Side-chain substitutions in a minibinder against the conjugal transfer protein TrbM

The surface covered by the binder lay across several helical stretches of TrbM, a conjugal transfer protein from Morganellaceae, and the loops beside them. It brought together nonpolar, polar and charged side chains from widely separated parts of the chain. All structures and effects on binding described here came from computational prediction, and none was measured in the laboratory.

The target sequence, possibly a single domain of the protein, was: MNRLLFTLFTMLTGLSFYASAEDELTGDTKLACEAILCLSTNTRPTECAPSIRKFFSIHASKPWKTIQERKKFLSLCPSSKDKGMPEYKDLLANNAEKCSPDELNRYLFERKTRRVNNKQVFYYRISNKLPSYCDVFYNHEYNDSKPRYVGSDEWIESYLWENNKGQYGHWK

The starting minibinder, of 75 residues, was: QDEGDEEDEDQVLKLLRLVQALKQSGDTNDNIEKLLNYLLEELREFLERRKKKKKKKGRRRRDDDYDDYYDRRFN

Predicted structure:
Amino acid sequence: MNRLLFTLFTMLTGLSFYASAEDELTGDTKLACEAILCLSTNTRPTECAPSIRKFFSIHASKPWKTIQERKKFLSLCPSSKDKGMPEYKDLLANNAEKCSPDELNRYLFERKTRRVNNKQVFYYRISNKLPSYCDVFYNHEYNDSKPRYVGSDEWIESYLWENNKGQYGHWK
Amino acid sequence: QDEGDEEDEDQVLKLLRLVQALKQSGDTNDNIEKLLNYLLEELREFLERRKKKKKKKGRRRRDDDYDDYYDRRFN
């Protein structure tokens, strides 16, 4: 007997409510479980690529709708409420993108100017201080993906920054 | 045909291999260990429900294969 994709239609009955979907680890359900795991660690073997791509490919017209759709995706992974997983899935949906190293480096980028000998000189840096919502996310008991700040948070002239980007303080 | 069962087993095995690779990487701390253990428990329970349904359907198969395989790999 082949598995019927129509088993989703009977999930509200005793036989096939979501149970048929729960009885099979479908492609999206597997990807959701993998995404929870892969988003929670900095060690991302090649097996993580499909789930990471799926999670970050979810976009809606508004940021809050994107968060809702990502949470719906993660909720395809079965979980019990007793272990705090619904709250953790919410943290992942809200924070996995905006607390990522790339987004931190964009969001925490700072500029200032100073006059030196009647000329304006521009200085850049990336702050080494995490937003508080990223601290909450990375300190969660299921999370092992906290980025590290590498280098110094000293202000650097724009010329040096532009010629030596990998050598200034940044998140990774 | 066994096509649906083989696809489900293949996806579970891929997920279990990812979980085991992360546990064996040596980079895990207590936090990720808790998450890995949680996911393993959920997957084990999923497979137990699937095994019980296979036993209800009949005896033309080795209906213990899923249970023996996953128990030995994770216990």

Each design was made from, and compared with, the best sequence so far, termed the parent sequence. All substitutions were in the binder. The starting sequence could not be placed on the target with confidence, so its residues had no reliable contacts.

The first design introduced E42F and F46Y into the binder's second helix, exchanging an acid for an aromatic ring and adding a hydroxyl to another ring. Predicted affinity went down. The binding position remained uncertain, leaving no contacts to explain the loss.

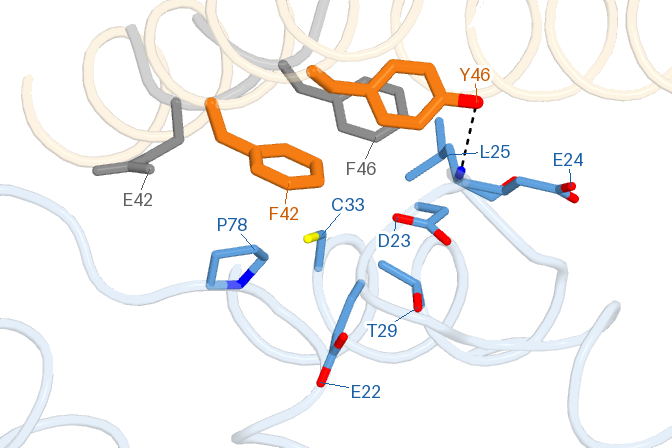
E42F and F46Y near target Asp23, Leu25, Thr29, Cys33 and Pro78, with old side chains gray, new ones orange and target residues blue. In every panel, a dashed line is a polar contact in that particular model; the discussion ignores those that don't recur across predictions.

Q11R added a positive charge to the first helix, while R49K kept one in the second. Against the target, this variant was predicted to perform worse than the parent sequence. It too lacked a dependable placement, and the cause was unclear.

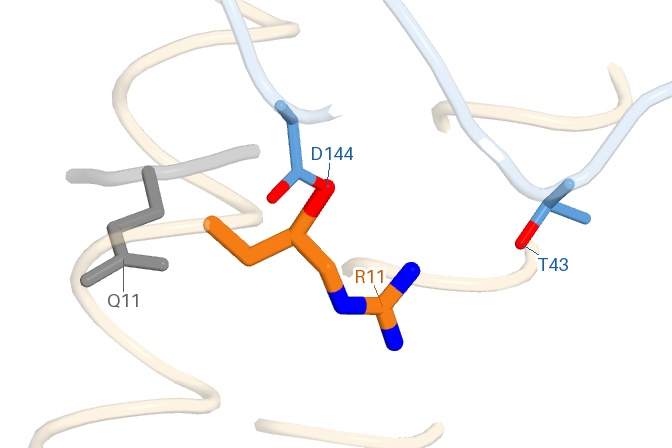
Q11R with target Thr43 and Asp144, the old binder laid onto the new pose.

The binder was next altered by S25N in the first helix and by Y38H and R50D in the second. Its modelled grip stayed about as it was. Even with a charge reversed at position 50, no defined interface emerged.

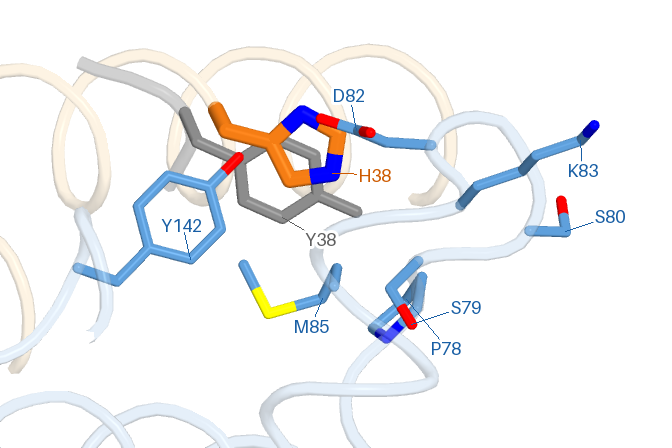
Y38H near target Pro78, Ser79, Lys83, Met85 and Tyr142.

K34M, L35V and Y38N removed a charge and shortened two large side chains in the second helix. Predicted target binding was diminished. Valine and asparagine generally suit helices less well than the residues they replaced, which may have contributed, but the complex was too uncertain to say.

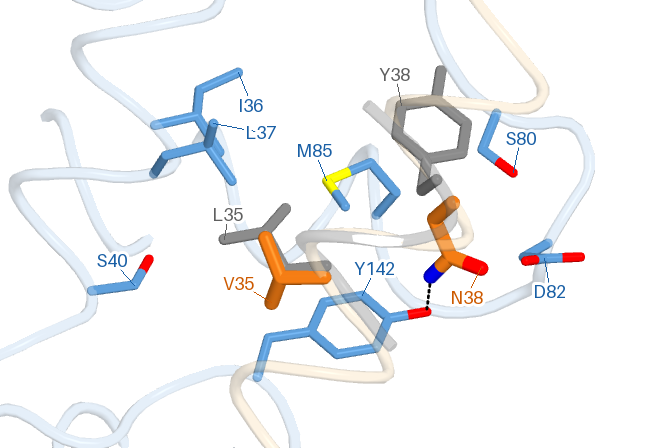
Y38N and L35V near target Ile36, Leu37, Met85 and Tyr142.

D8L replaced an acid early in the first helix, and T28Q lengthened a residue in the loop between the helices. Relative to the parent sequence, they gave a roughly equivalent predicted binder, still without a settled position.

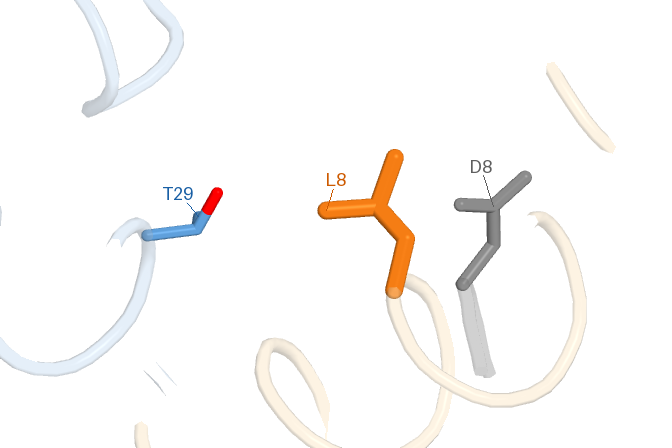
D8L with target Thr29, the old binder laid onto the new pose.

L18V shortened a leucine in the first helix, while N31F and L35Y put aromatic rings into the second. This variant looked like a worse binder in the prediction. The rings brought no reliable docking, and the loss could not be assigned to any one substitution.

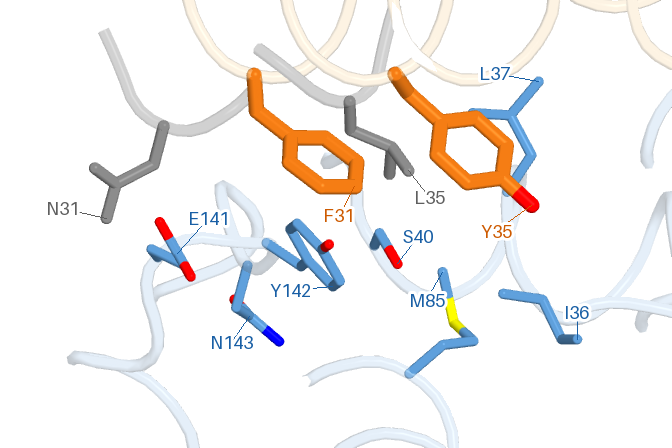
L35Y and N31F near target Ile36, Leu37, Met85, Tyr142 and Asn143.

The same two positions in the second helix then received smaller nonpolar residues, through N31V and L35M. Predicted affinity fell, and the placement stayed unresolved. Every design that had replaced binder Leu35 had now fared worse, although always with other substitutions present.

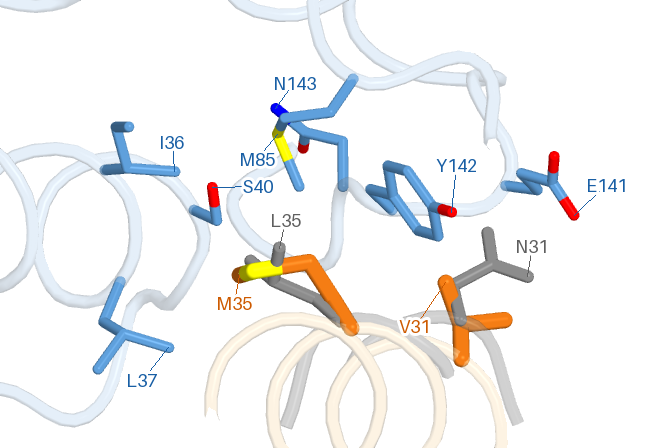
L35M and N31V near target Ile36, Leu37, Met85, Tyr142 and Asn143.

D8Y and D27I exchanged aspartates in the first helix and the loop for more hydrophobic residues. The variant was predicted to perform on par with the parent sequence. Neither change gave the binder a definite site on the target.

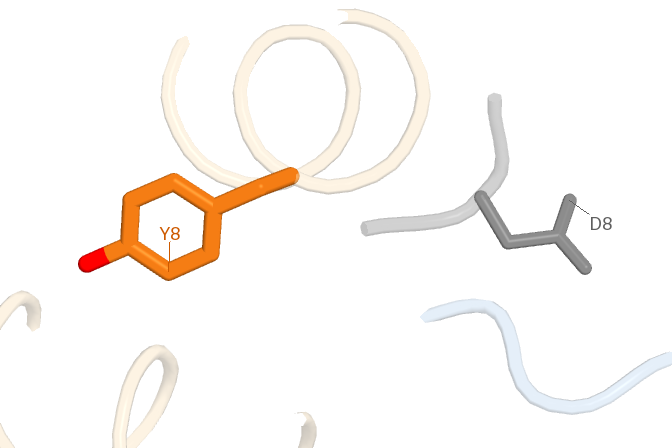
D8Y, the old binder laid onto the new pose, with no target residue close enough to be drawn.

The binder was then altered by Y38I and E42A, which replaced a tyrosine and a glutamate one turn apart in the second helix, neither with known contacts. Its predicted grip tightened, and this design became the parent sequence. The complex could now be modelled with confidence: binder Ile38 rested against target Lys83, Met85 and Tyr142, and binder Ala42 against target Pro78 and Ser79. Compact nonpolar side chains probably let the helix lie close to this surface. That would fit the lack of gain with polar histidine or asparagine at 38 and bulky phenylalanine at 42, though the two substitutions were never separated.

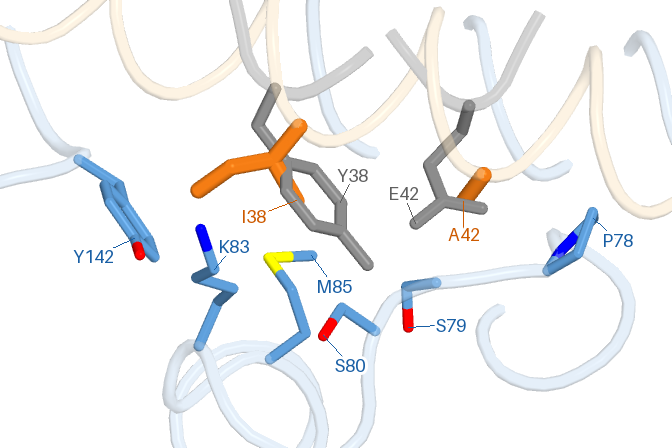
Y38I and E42A with target Pro78, Ser79, Lys83, Met85 and Tyr142.

N29A, I32Q and A42K each changed an interface residue. Binder Asn29, in the loop, had hydrogen-bonded to target Asp144; binder Ile32 had touched target Ser40 and Asp144; and binder Ala42 had met target Pro78 and Ser79. Predicted binding was diminished, and the binder no longer had a reliable position. The missing hydrogen bond, a polar group in place of isoleucine, or a long charged chain crowding Pro78 could each have been responsible.

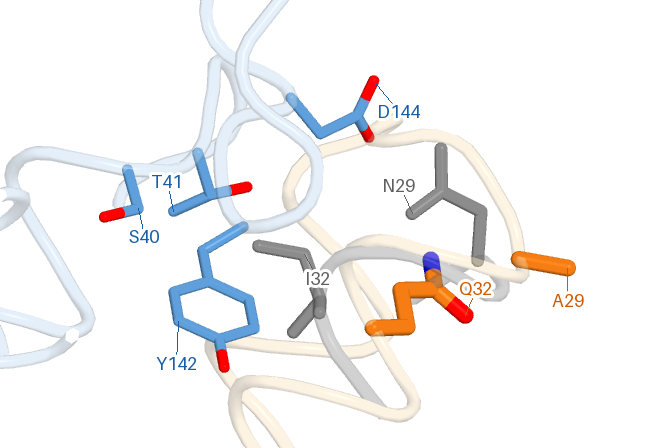
I32Q and N29A with target Ser40, Thr41, Tyr142 and Asp144, the variant laid onto the earlier design's pose.

G26T, L36A and L39I came next. Binder Gly26, at the end of the first helix, had made no consistent contact. In the second helix, Leu36 had touched target Leu37, and Leu39 had touched target Ile36 and Leu37. Relative to the parent sequence, these substitutions made a better predicted binder, and all three were carried forward.

Binder Ile39 kept the leucine's partners and also reached target Cys33, Thr26 met target Thr43, and Ala36 only grazed target Leu37. Elsewhere, binder Ser25 gained a hydrogen bond to the backbone of target Thr43, and binder Ile32 and Arg50 reached target Thr41 and Asp23, respectively. Binder Gln11 lost touch with target Thr26. The spread of changes suggested that the helices had settled more snugly around target Leu37, with no single substitution identifiable as the cause.

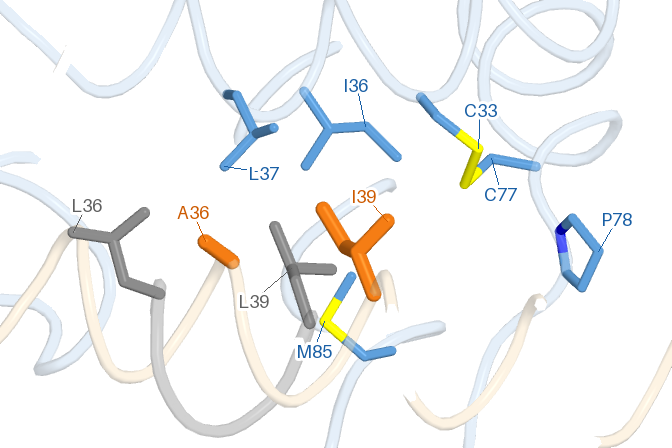
L39I and L36A with target Cys33, Ile36, Leu37, Pro78 and Met85.

L18Y and I32L changed one residue in each helix. Binder Leu18 had lain against target Glu34, Cys38 and Glu47, and binder Ile32 against target Ser40, Thr41 and Asp144. The variant looked like a far worse binder in the prediction and was dropped. Tyr18 kept the leucine's contacts and added target Cys48, but Leu32 retained only Thr41. Binder Ala21 also parted from target Pro45, and the hydrogen bond from binder Ser25 disappeared. The larger ring may have propped the first helix away from the target loop, while leucine's different branching may have fitted poorly at 32.

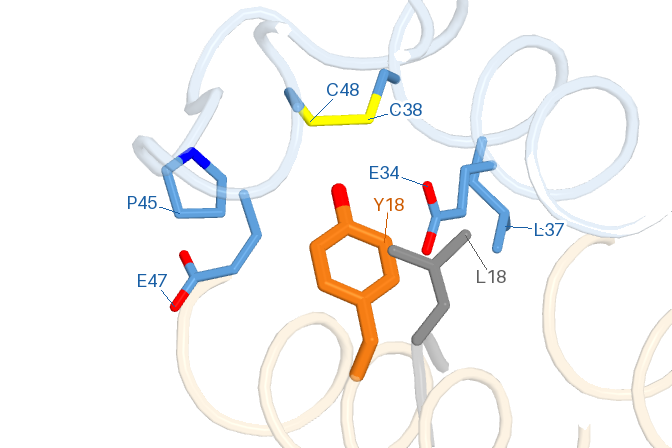
L18Y with target Glu34, Leu37, Cys38, Pro45, Glu47 and Cys48.

V19I and S25A both lay in the first helix, where Val19 had only brushed target Leu37 and Ser25 had touched target Thr43 and hydrogen-bonded to its backbone. Predicted affinity went up, and the design became the parent sequence. Binder Ile19 now packed properly against Leu37, and Ala25 stayed against Thr43 without the hydrogen bond. Binder Leu18 also reached target Leu37, and binder Asn31 gained contact with target Asn143. Fuller burial of Leu37, perhaps helped by alanine's preference for helices, appeared to outweigh the lost bond.

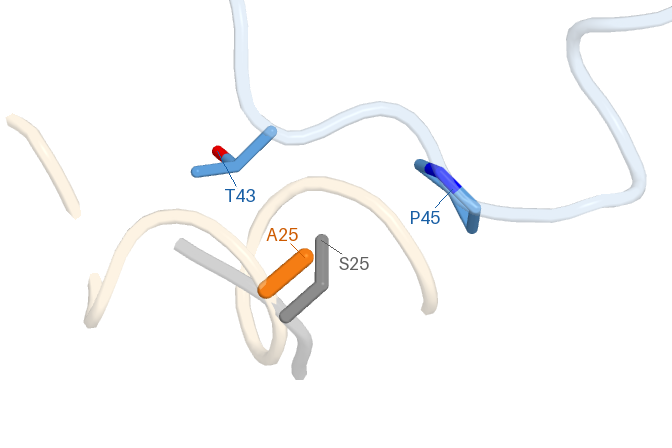
S25A with target Thr43 and Pro45.

G4E and N31T followed. Binder Gly4 had no regular partner, whereas Asn31 had touched target Glu141, Tyr142 and Asn143 and hydrogen-bonded to the backbone of Asn143. The variant was predicted to perform on par with the parent sequence and was not kept. Glu4 found no partner, and Thr31 gave up the hydrogen bond and Glu141 but met target Asp144. Binder Ala21 and Ala25 gained contacts with target Glu47 and Pro45, respectively, while binder Ile32 lost target Asp144 and binder Leu35 lost target Tyr88. These exchanges may have roughly cancelled.

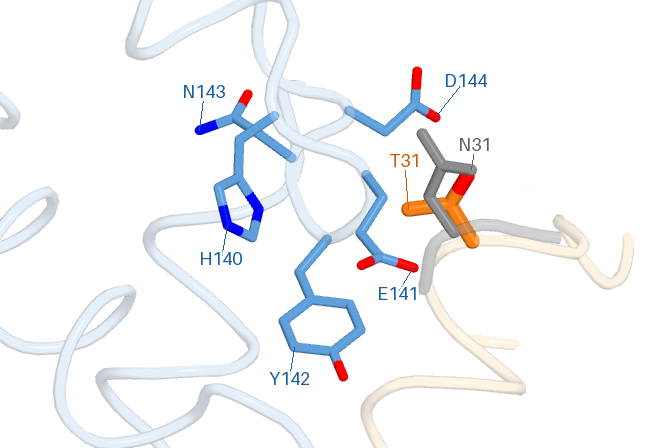
N31T with the target loop from His140 to Asp144.

The binder was also altered by L16A, N29S and E33K. Of the old residues, only Asn29 had a steady contact, hydrogen-bonding to target Asp144. The modelled grip loosened, and the parent sequence stayed. Ser29 preserved the bond, and Ala16 and Lys33 remained clear of the target. However, binder Leu18 lost target Leu37 and Cys48, and binder Leu22 lost target Leu37. The effect seemed indirect, perhaps because Leu16 had helped hold the first helix in place.

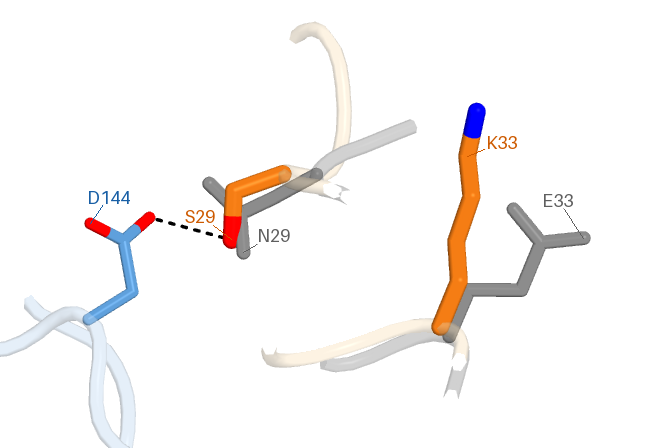
N29S and E33K with target Asp144.

G4E and N31T were then combined with D10R. Binder Gly4 and Asp10 had no lasting contacts, while Asn31 had its backbone hydrogen bond to target Asn143. Predicted binding was essentially preserved, and the parent sequence was retained. Thr31 again lay against target Tyr142, Asn143 and Asp144, and neither Glu4 nor Arg10 engaged the target. Binder Asp8 reached target Leu25, while binder Leu35 lost target Tyr88. Since the pair had fared similarly without D10R, the charge at position 10 probably mattered little.

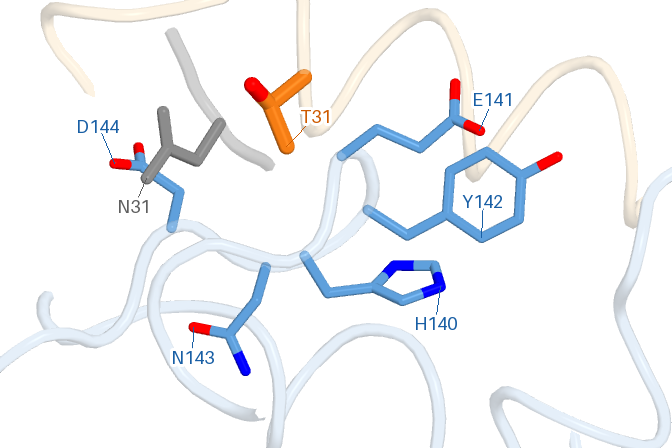
N31T with target His140, Glu141, Tyr142, Asn143 and Asp144.

The best design overall carried V19I, S25A, G26T, L36A, Y38I, L39I and E42A. It had a confidently modelled interface and was predicted to bind far better than the starting sequence.

Its sequence was: QDEGDEEDEDQVLKLLRLIQALKQATDTNDNIEKLANIILEALREFLERRKKKKKKKGRRRRDDDYDDYYDRRFN

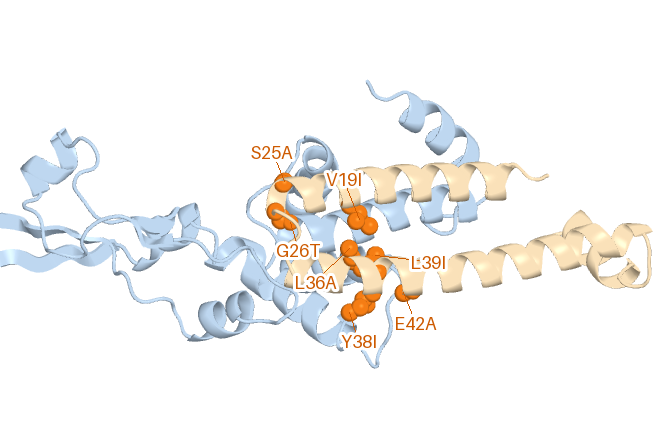
The whole final complex, with the target pale blue, the binder pale orange and side chains differing from the start as orange spheres.

The predictions favored a closely fitted aliphatic face spread over both binder helices. Leu18, Ile19, Leu22, Leu35 and Ile39 enclosed target Leu37, with Leu35 also reaching target Met85, Tyr88 and Tyr142. Isoleucine suited position 32, beside target Ser40 and Thr41, and position 38, against target Met85 and Tyr142. Alanine suited the close approaches of position 25 to target Thr43 and position 42 to target Pro78, which binder Leu43 and Phe46 also covered. Polar residues served at the edge: binder Asn29 and Asn31 hydrogen-bonded to target Asp144 and Asn143, and binder Lys34 formed a salt bridge with target Glu141. Threonine was tolerated at 31.

The predictions disfavored designs with tyrosine or valine at 18, replacements for Ile32 or Leu35, or large side chains at 42, and they offered no gain from polar residues at 38. Because substitutions came in groups, these cautions remained inferences. Overall, the modelled surface favored side chains that filled the space around target Leu37 and Met85 without pushing either helix away.